Student: The target is a bacterial PIN domain-containing protein. Which part of it does the nanobody face?

Target sequence: MKPQVYVETSIPSFYYEVRSTPDMVARREWTREWWSNASKNYRLVTSLAVLDELNRGSFPRKTEAVEMLSGLLFVPIEPTIAEIVEVYIQQHLMPKDPVGDALHLALASYHKCDFLLTWNCRHLANANKFGHIRRVNVMLGLYVPTLVTPLELIGAPDDEG

Starting nanobody: QVQLQESGGGLVQPGGSLRLSCAASGFSFSLAFMSWVRQAPEKGLEWVSTISFSGSLTYYKDSVKGRFTVSRDNAKNTLYLQMNSLKPEDAAQYYCARVADDVLPVSVDGLDLRGQGTQVTVSS

Structure prediction before any mutation:
Amino acid sequence: MKPQVYVETSIPSFYYEVRSTPDMVARREWTREWWSNASKNYRLVTSLAVLDELNRGSFPRKTEAVEMLSGLLFVPIEPTIAEIVEVYIQQHLMPKDPVGDALHLALASYHKCDFLLTWNCRHLANANKFGHIRRVNVMLGLYVPTLVTPLELIGAPDDEG
Amino acid sequence: QVQLQESGGGLVQPGGSLRLSCAASGFSFSLAFMSWVRQAPEKGLEWVSTISFSGSLTYYKDSVKGRFTVSRDNAKNTLYLQMNSLKPEDAAQYYCARVADDVLPVSVDGLDLRGQGTQVTVSS
């Protein structure tokens, strides 16, 4: 079975990034490199939370970023997920926005995604938070996804890959 | 239990305006995409509009685009549809619905319809 990857908002956003500073170009190119073989290697999922978040922003190529998600499987936002989000916020694990980072982590955890793929290194793919995320998820009986950037997922799983 | 209650319908002349409301309870309204659908006599359900959690994403059937505006107030658990420049073909029973959150939200498929609807009549 292919590993399941929850595709968070920053992924389609950076795929269509138009800014030319070195940091933006690097993230765009790594996103595009990973994406080029993603459906071959992974089962890609997303959610309505990602659609909402993309549309809250104003940026070039937003329509294309939204359309990019049309080929992915959408995971449902079960009632239990709202309770998980509340715990994440109460524990100061995630920012207070109930439809942002907390919701993405709750969806990836509840739906047992192997990876949560994101460029959000402040709140999600932040190794300083991994122990806290694990402790809260274990306490709640939830799966613990591996939170990664596209750069960390480009390499083959085998050395000769 | 999920409850949806539509209101604001009535009789209006062509070119007139109405504002529909949908009061929601029994679910996390702020975590649901919401839709308006309508049914005219002897016709099936027709999708009209959808709005995302925050209201930042709205979708409209082509025939109502520019005339109808969907909005929401998450503090009041209420969905709205402002209908301007009403035409006879807009006459229908209007329903609000919670969108199934495992599909793209632009059709009548996967809608959780619970209300009685509100009647919109457009006549001379």

Tutor: A mostly helical surface, where the target's nonpolar L48, A49 and L51 lie beside polar D52, N55 and R56, with I77 on a nearby loop. Numbering is sequential along each chain and follows no antibody scheme. All structures and changes in binding here are computed predictions, unconfirmed by measurement.

Student: What does the first trial, S52->I in CDR2, do?

Tutor: The modelled interaction gets weaker. The binder's S52 hydrogen bonds to the target's D52, and isoleucine has no hydroxyl to do so. That is a likely cause, though the variant cannot be placed reliably on the target.

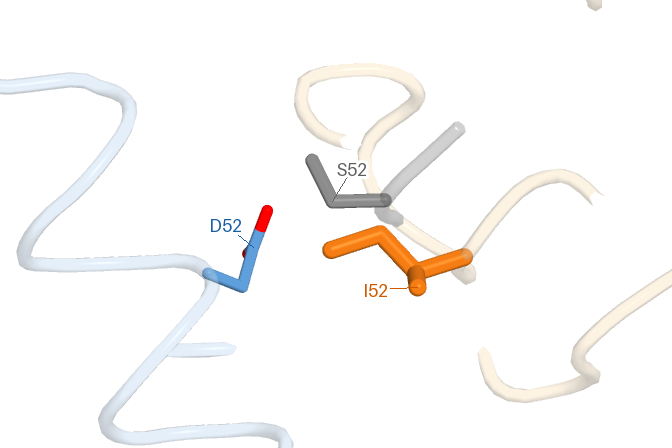
S52->I beside target D52, with the old side chain gray, the new one orange and target residues blue. Throughout, dashed lines are the polar contacts of just the one model drawn; only those that persist from model to model count as bonds in the text.

Student: How about F53->K together with S56->H, in the same loop?

Tutor: The predicted effect is strongly negative. The binder's F53 rests against target L48, A49, D52, I77 and V99, while its S56 hydrogen bonds to the backbone of target D52. Putting a charge in that largely nonpolar patch is probably costly, but no dependable pose emerges, and either mutation could be responsible.

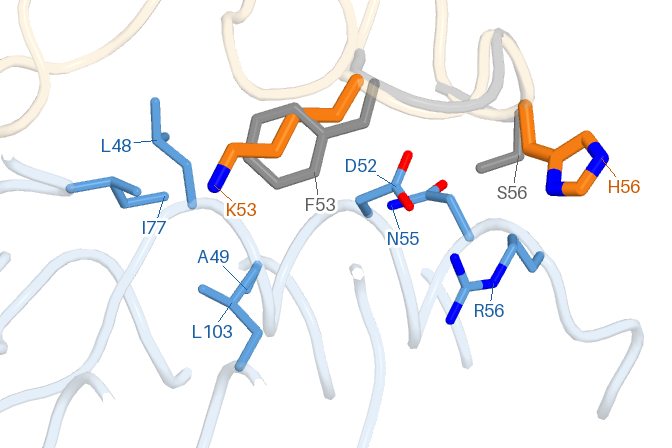
F53->K and S56->H laid onto the earlier pose, near target L48, D52, R56 and I77.

Student: And F33->W in CDR1 with L104->W in CDR3?

Tutor: This pair weakens the modelled interaction. Originally, binder F33 contacts target L48 and D52, and binder L104 contacts target S70 and F74. Tryptophan may be too bulky at either place, but the variant's position is too uncertain to tell.

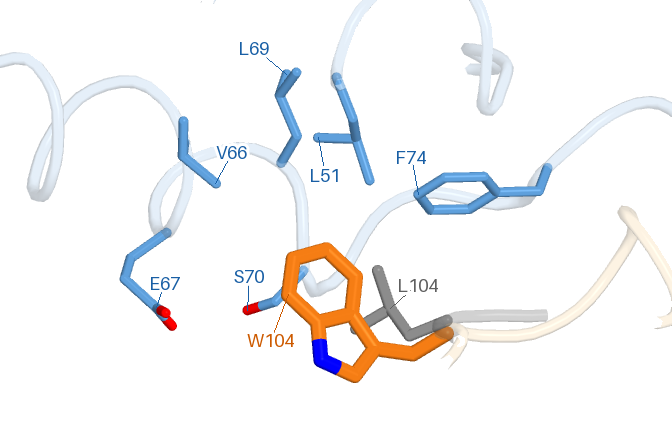
L104->W near target L51, S70 and F74.

Student: What happens with A32->Y in CDR1?

Tutor: Its predicted effect is negative. The binder's A32 has no stable contact with the target, and the tyrosine variant has no trustworthy pose, so contacts do not explain the result.

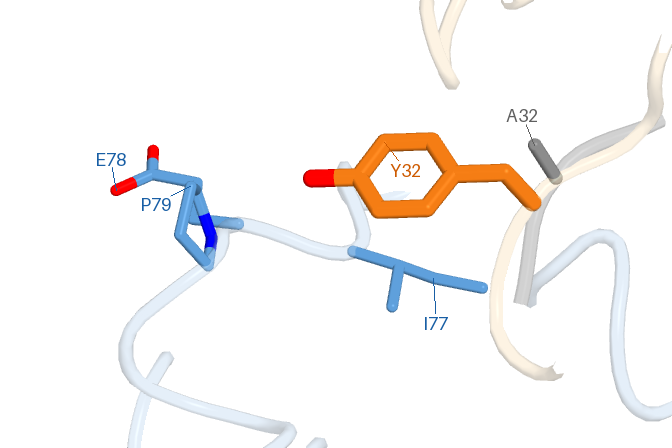
A32->Y with target I77, E78 and P79.

Student: What about S56->G in CDR2 plus D102->V in CDR3?

Tutor: The modelled interaction gets much stronger, making this the best design so far. Binder G56 hydrogen bonds to target D52 through its backbone, giving up serine's contacts with target N55 and R56. Where binder D102 leans on target P76, valine only grazes L48, P76 and I77.

The whole nanobody also shifts. Its S28 gains a hydrogen bond to target E86, and its L31 reaches target V85 and P98. Meanwhile, binder F33 loses target D52, and binder F53 loses target L48 and a backbone hydrogen bond to D52. Glycine's flexibility or the removal of a charge may allow a better seating, but the two mutations cannot be credited separately.

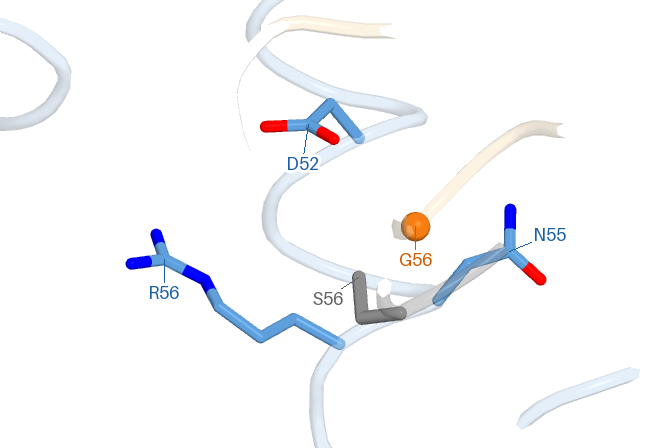
S56->G with target D52, N55 and R56.

Student: With both carried forward, what does F33->Q do?

Tutor: It makes the modelled interaction much weaker. The binder's F33 ring lies against target L48, and polar glutamine is presumably a poor partner for that leucine. The variant has no reliable placement to check this against.

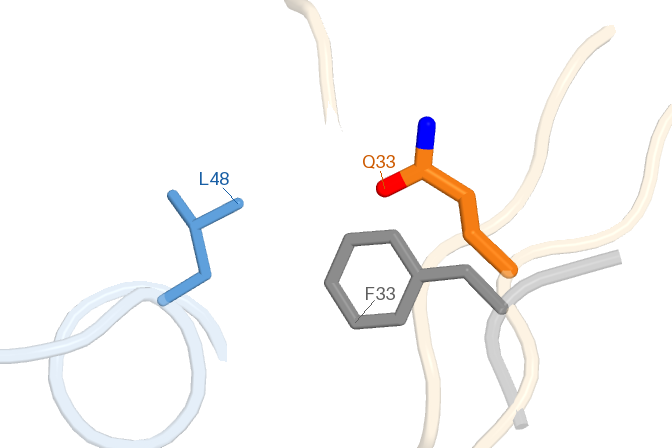
F33->Q beside target L48.

Student: And D101->I with V102->L, both in CDR3?

Tutor: The predicted effect is negative. Binder L102 settles against target L48 but lacks valine's light contacts with P76 and I77. Binder D101 also brushes those two, whereas isoleucine finds no lasting partner. Losing touch with that stretch of the target may outweigh the gain.

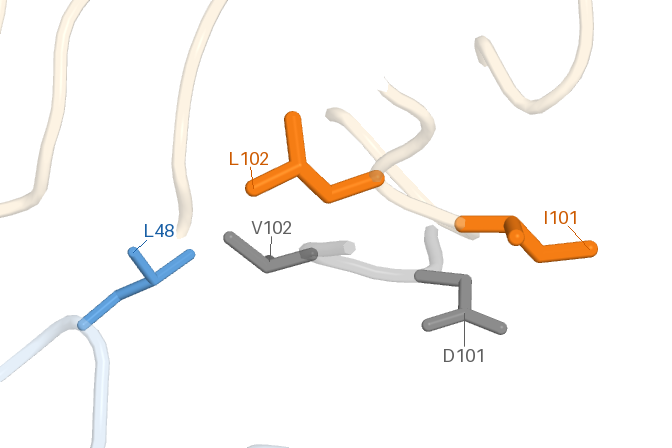
D101->I and V102->L near target L48, with the old binder laid onto the new pose.

Student: How does F53->W fare?

Tutor: The modelled interaction gets far weaker. In the best design so far, F53 contacts target A49, I77, V99 and L103. Tryptophan adds L48 and D52 but loses L103, and binder L57 picks up target N55. Perhaps the larger ring sits less well here, despite the added contacts.

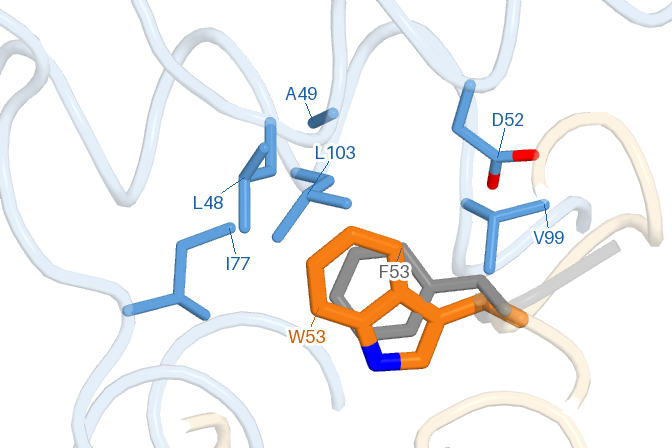
F53->W among target L48, A49, D52, I77, V99 and L103.

Student: What of L57->Y in CDR2?

Tutor: A large negative effect is predicted. The binder's L57 fits against target L48, L51 and D52. A longer, rigid ring with a polar tip may not suit that pair of leucines, although the variant's pose is unresolved.

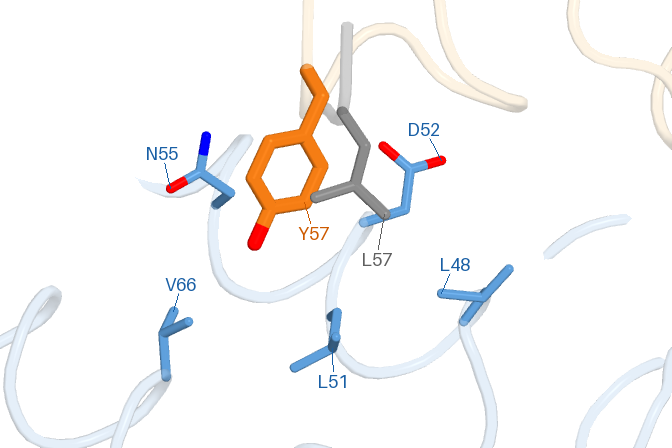
L57->Y near target L48, L51, D52 and N55.

Student: What does D101->M do by itself?

Tutor: The modelled interaction gets stronger, and this becomes the best design so far. The binder's aspartate only skims target P76 and I77, while methionine lies against target E78. A flexible, neutral chain can follow the carbons of a glutamate, and it may also relieve repulsion between two acids. Charge may not be everything, since the earlier pair containing neutral I101 does not help.

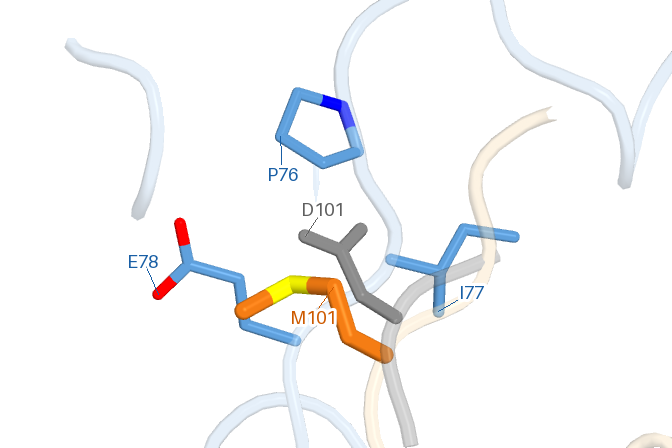
D101->M beside target P76, I77 and E78.

Student: What does A32->Y do on this design?

Tutor: Here the predicted effect is positive, and the mutation is kept. Tyrosine reaches target A82, where alanine has no regular partner. Binder A100 also gains contact with target P79, though binder S54 loses a hydrogen bond to target R56. Unlike the earlier trial, this one includes G56, V102 and M101, so the shifted pose may give the ring somewhere to sit.

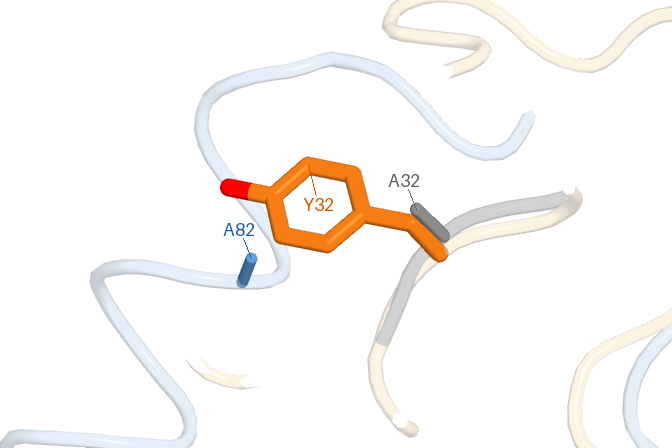
A32->Y beside target A82.

Student: And L31->K in CDR1 with A100->I in CDR3?

Tutor: Together they weaken the modelled interaction greatly. Binder L31 covers target A82, V85 and P98, and lysine trades these for a salt bridge with target E86. The hydrogen bond from binder S28 to E86 disappears, as does binder Y32's contact with A82. Binder position 100 touches target P79 either way. The salt bridge seems not to repay those losses, but isoleucine could share the blame.

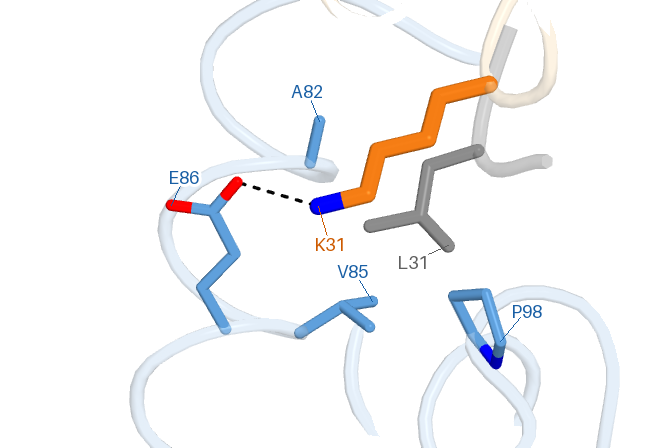
L31->K with target A82, V85, E86 and P98.

Student: What about Y32->I?

Tutor: The predicted effect is sharply negative. Isoleucine does not keep tyrosine's contact with target A82, and binder A100 loses target P79, although binder S54 regains its hydrogen bond to target R56. This resembles the alanine version, suggesting that the position needs the ring's reach or flat shape.

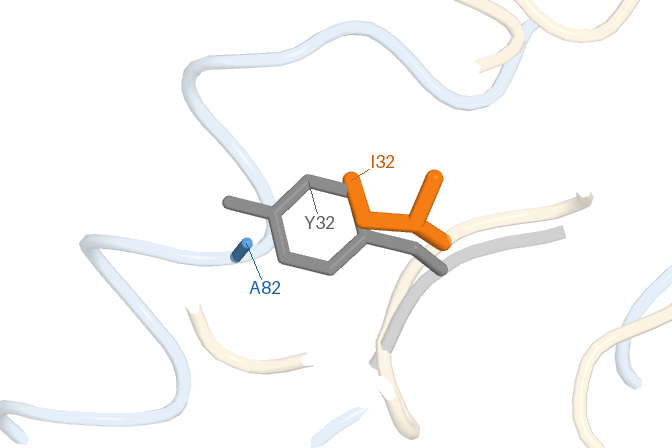
Y32->I beside target A82.

Student: How does F53->W fare with M101 and Y32 present?

Tutor: The modelled interaction gets stronger, giving a new best design so far. Tryptophan again adds target L48 and D52, but now keeps L103 and releases V99. Binder L31 takes up target V99 in place of P98. The two intervening mutations may let the ring settle differently, which would explain how one substitution has opposite effects.

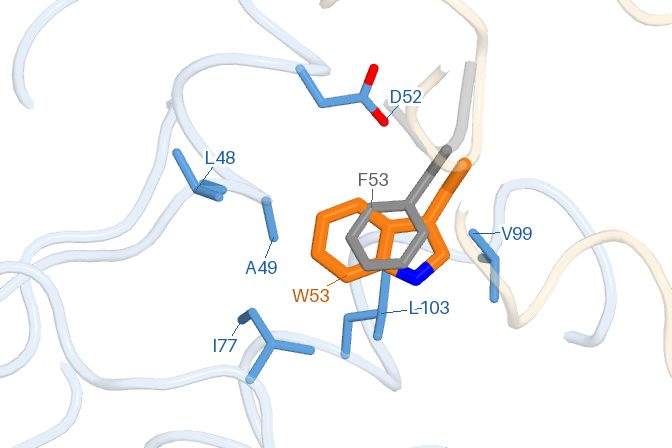
F53->W with target L48, A49, D52, I77, V99 and L103.

Student: And S30->M in CDR1?

Tutor: The predicted effect is about neutral, so serine stays. It lightly touches target V99, and methionine merely brushes K96 and V99. Binder L31 loses target V99, and binder S54 loses a backbone hydrogen bond to target R56. Position 30 appears peripheral.

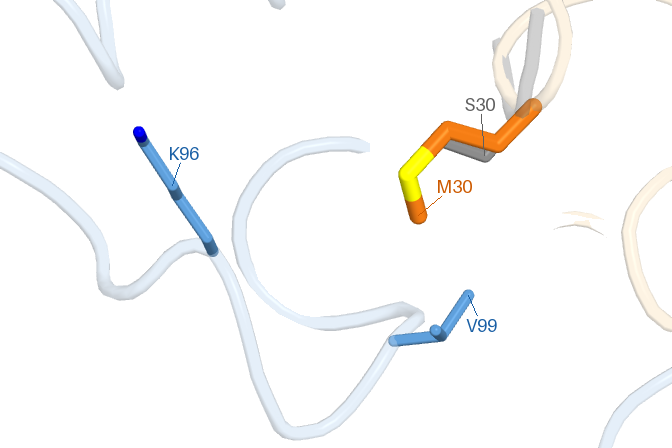
S30->M near target K96 and V99.

Student: What happens with S52->T and A100->N?

Tutor: The modelled interaction becomes much weaker, and neither is kept. Binder S52 hydrogen bonds to target D52, and binder A100 meets target P79. Threonine retains a hydroxyl but adds a methyl that may crowd it, while asparagine could put a polar group against proline. Without a credible pose or separate variants, the cause stays open.

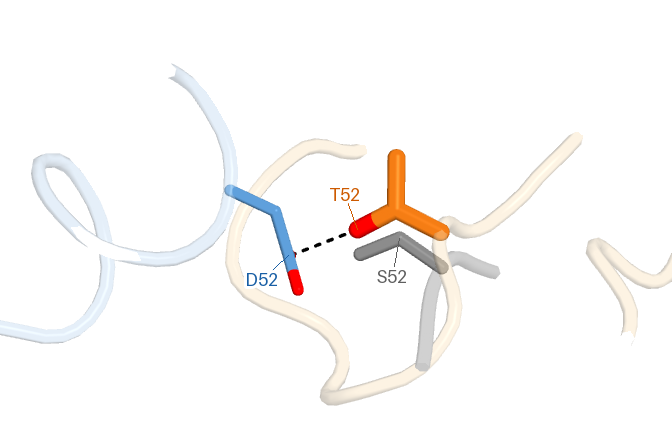
S52->T beside target D52.

Student: Which design is best overall?

Tutor: The one carrying A32->Y, F53->W, S56->G, D101->M and D102->V, whose modelled interaction is much stronger than the starting design's and whose interface is confidently predicted.

Its sequence: QVQLQESGGGLVQPGGSLRLSCAASGFSFSLYFMSWVRQAPEKGLEWVSTISWSGGLTYYKDSVKGRFTVSRDNAKNTLYLQMNSLKPEDAAQYYCARVAMVVLPVSVDGLDLRGQGTQVTVSS

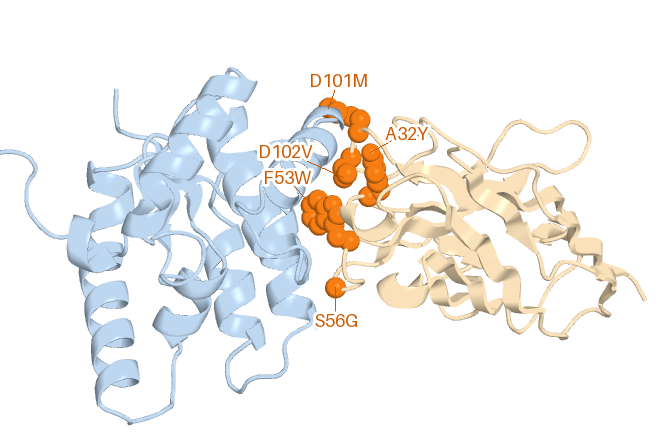
The final complex, with the target pale blue, the binder pale orange and side chains that differ from the start as orange spheres.

Student: So what does this target want from a binder?

Tutor: The predictions favor nonpolar cover for target L48, supplied by binder F33, W53, L57 and L104, with W53 also reaching target I77 and L103. Around target D52, they favor small hydrogen-bonding residues: binder S52, S54 and G56.

In CDR1, they favor L31 and Y32 against the helix bearing target A82 and V85, with S28 bonding to target E86. In CDR3, they favor uncharged A100, M101 and V102 along target I77 to P79, including a hydrogen bond between the backbones of V102 and I77.

They disfavor glutamine at binder position 33, isoleucine at 32 or 52, and tyrosine at 57. Lysine at 31 or 53 is suspect too, though it appears only in paired mutations. The large rings of Y32 and W53 are favored only once the other changes are in place, so each needs judging in the design that will carry it.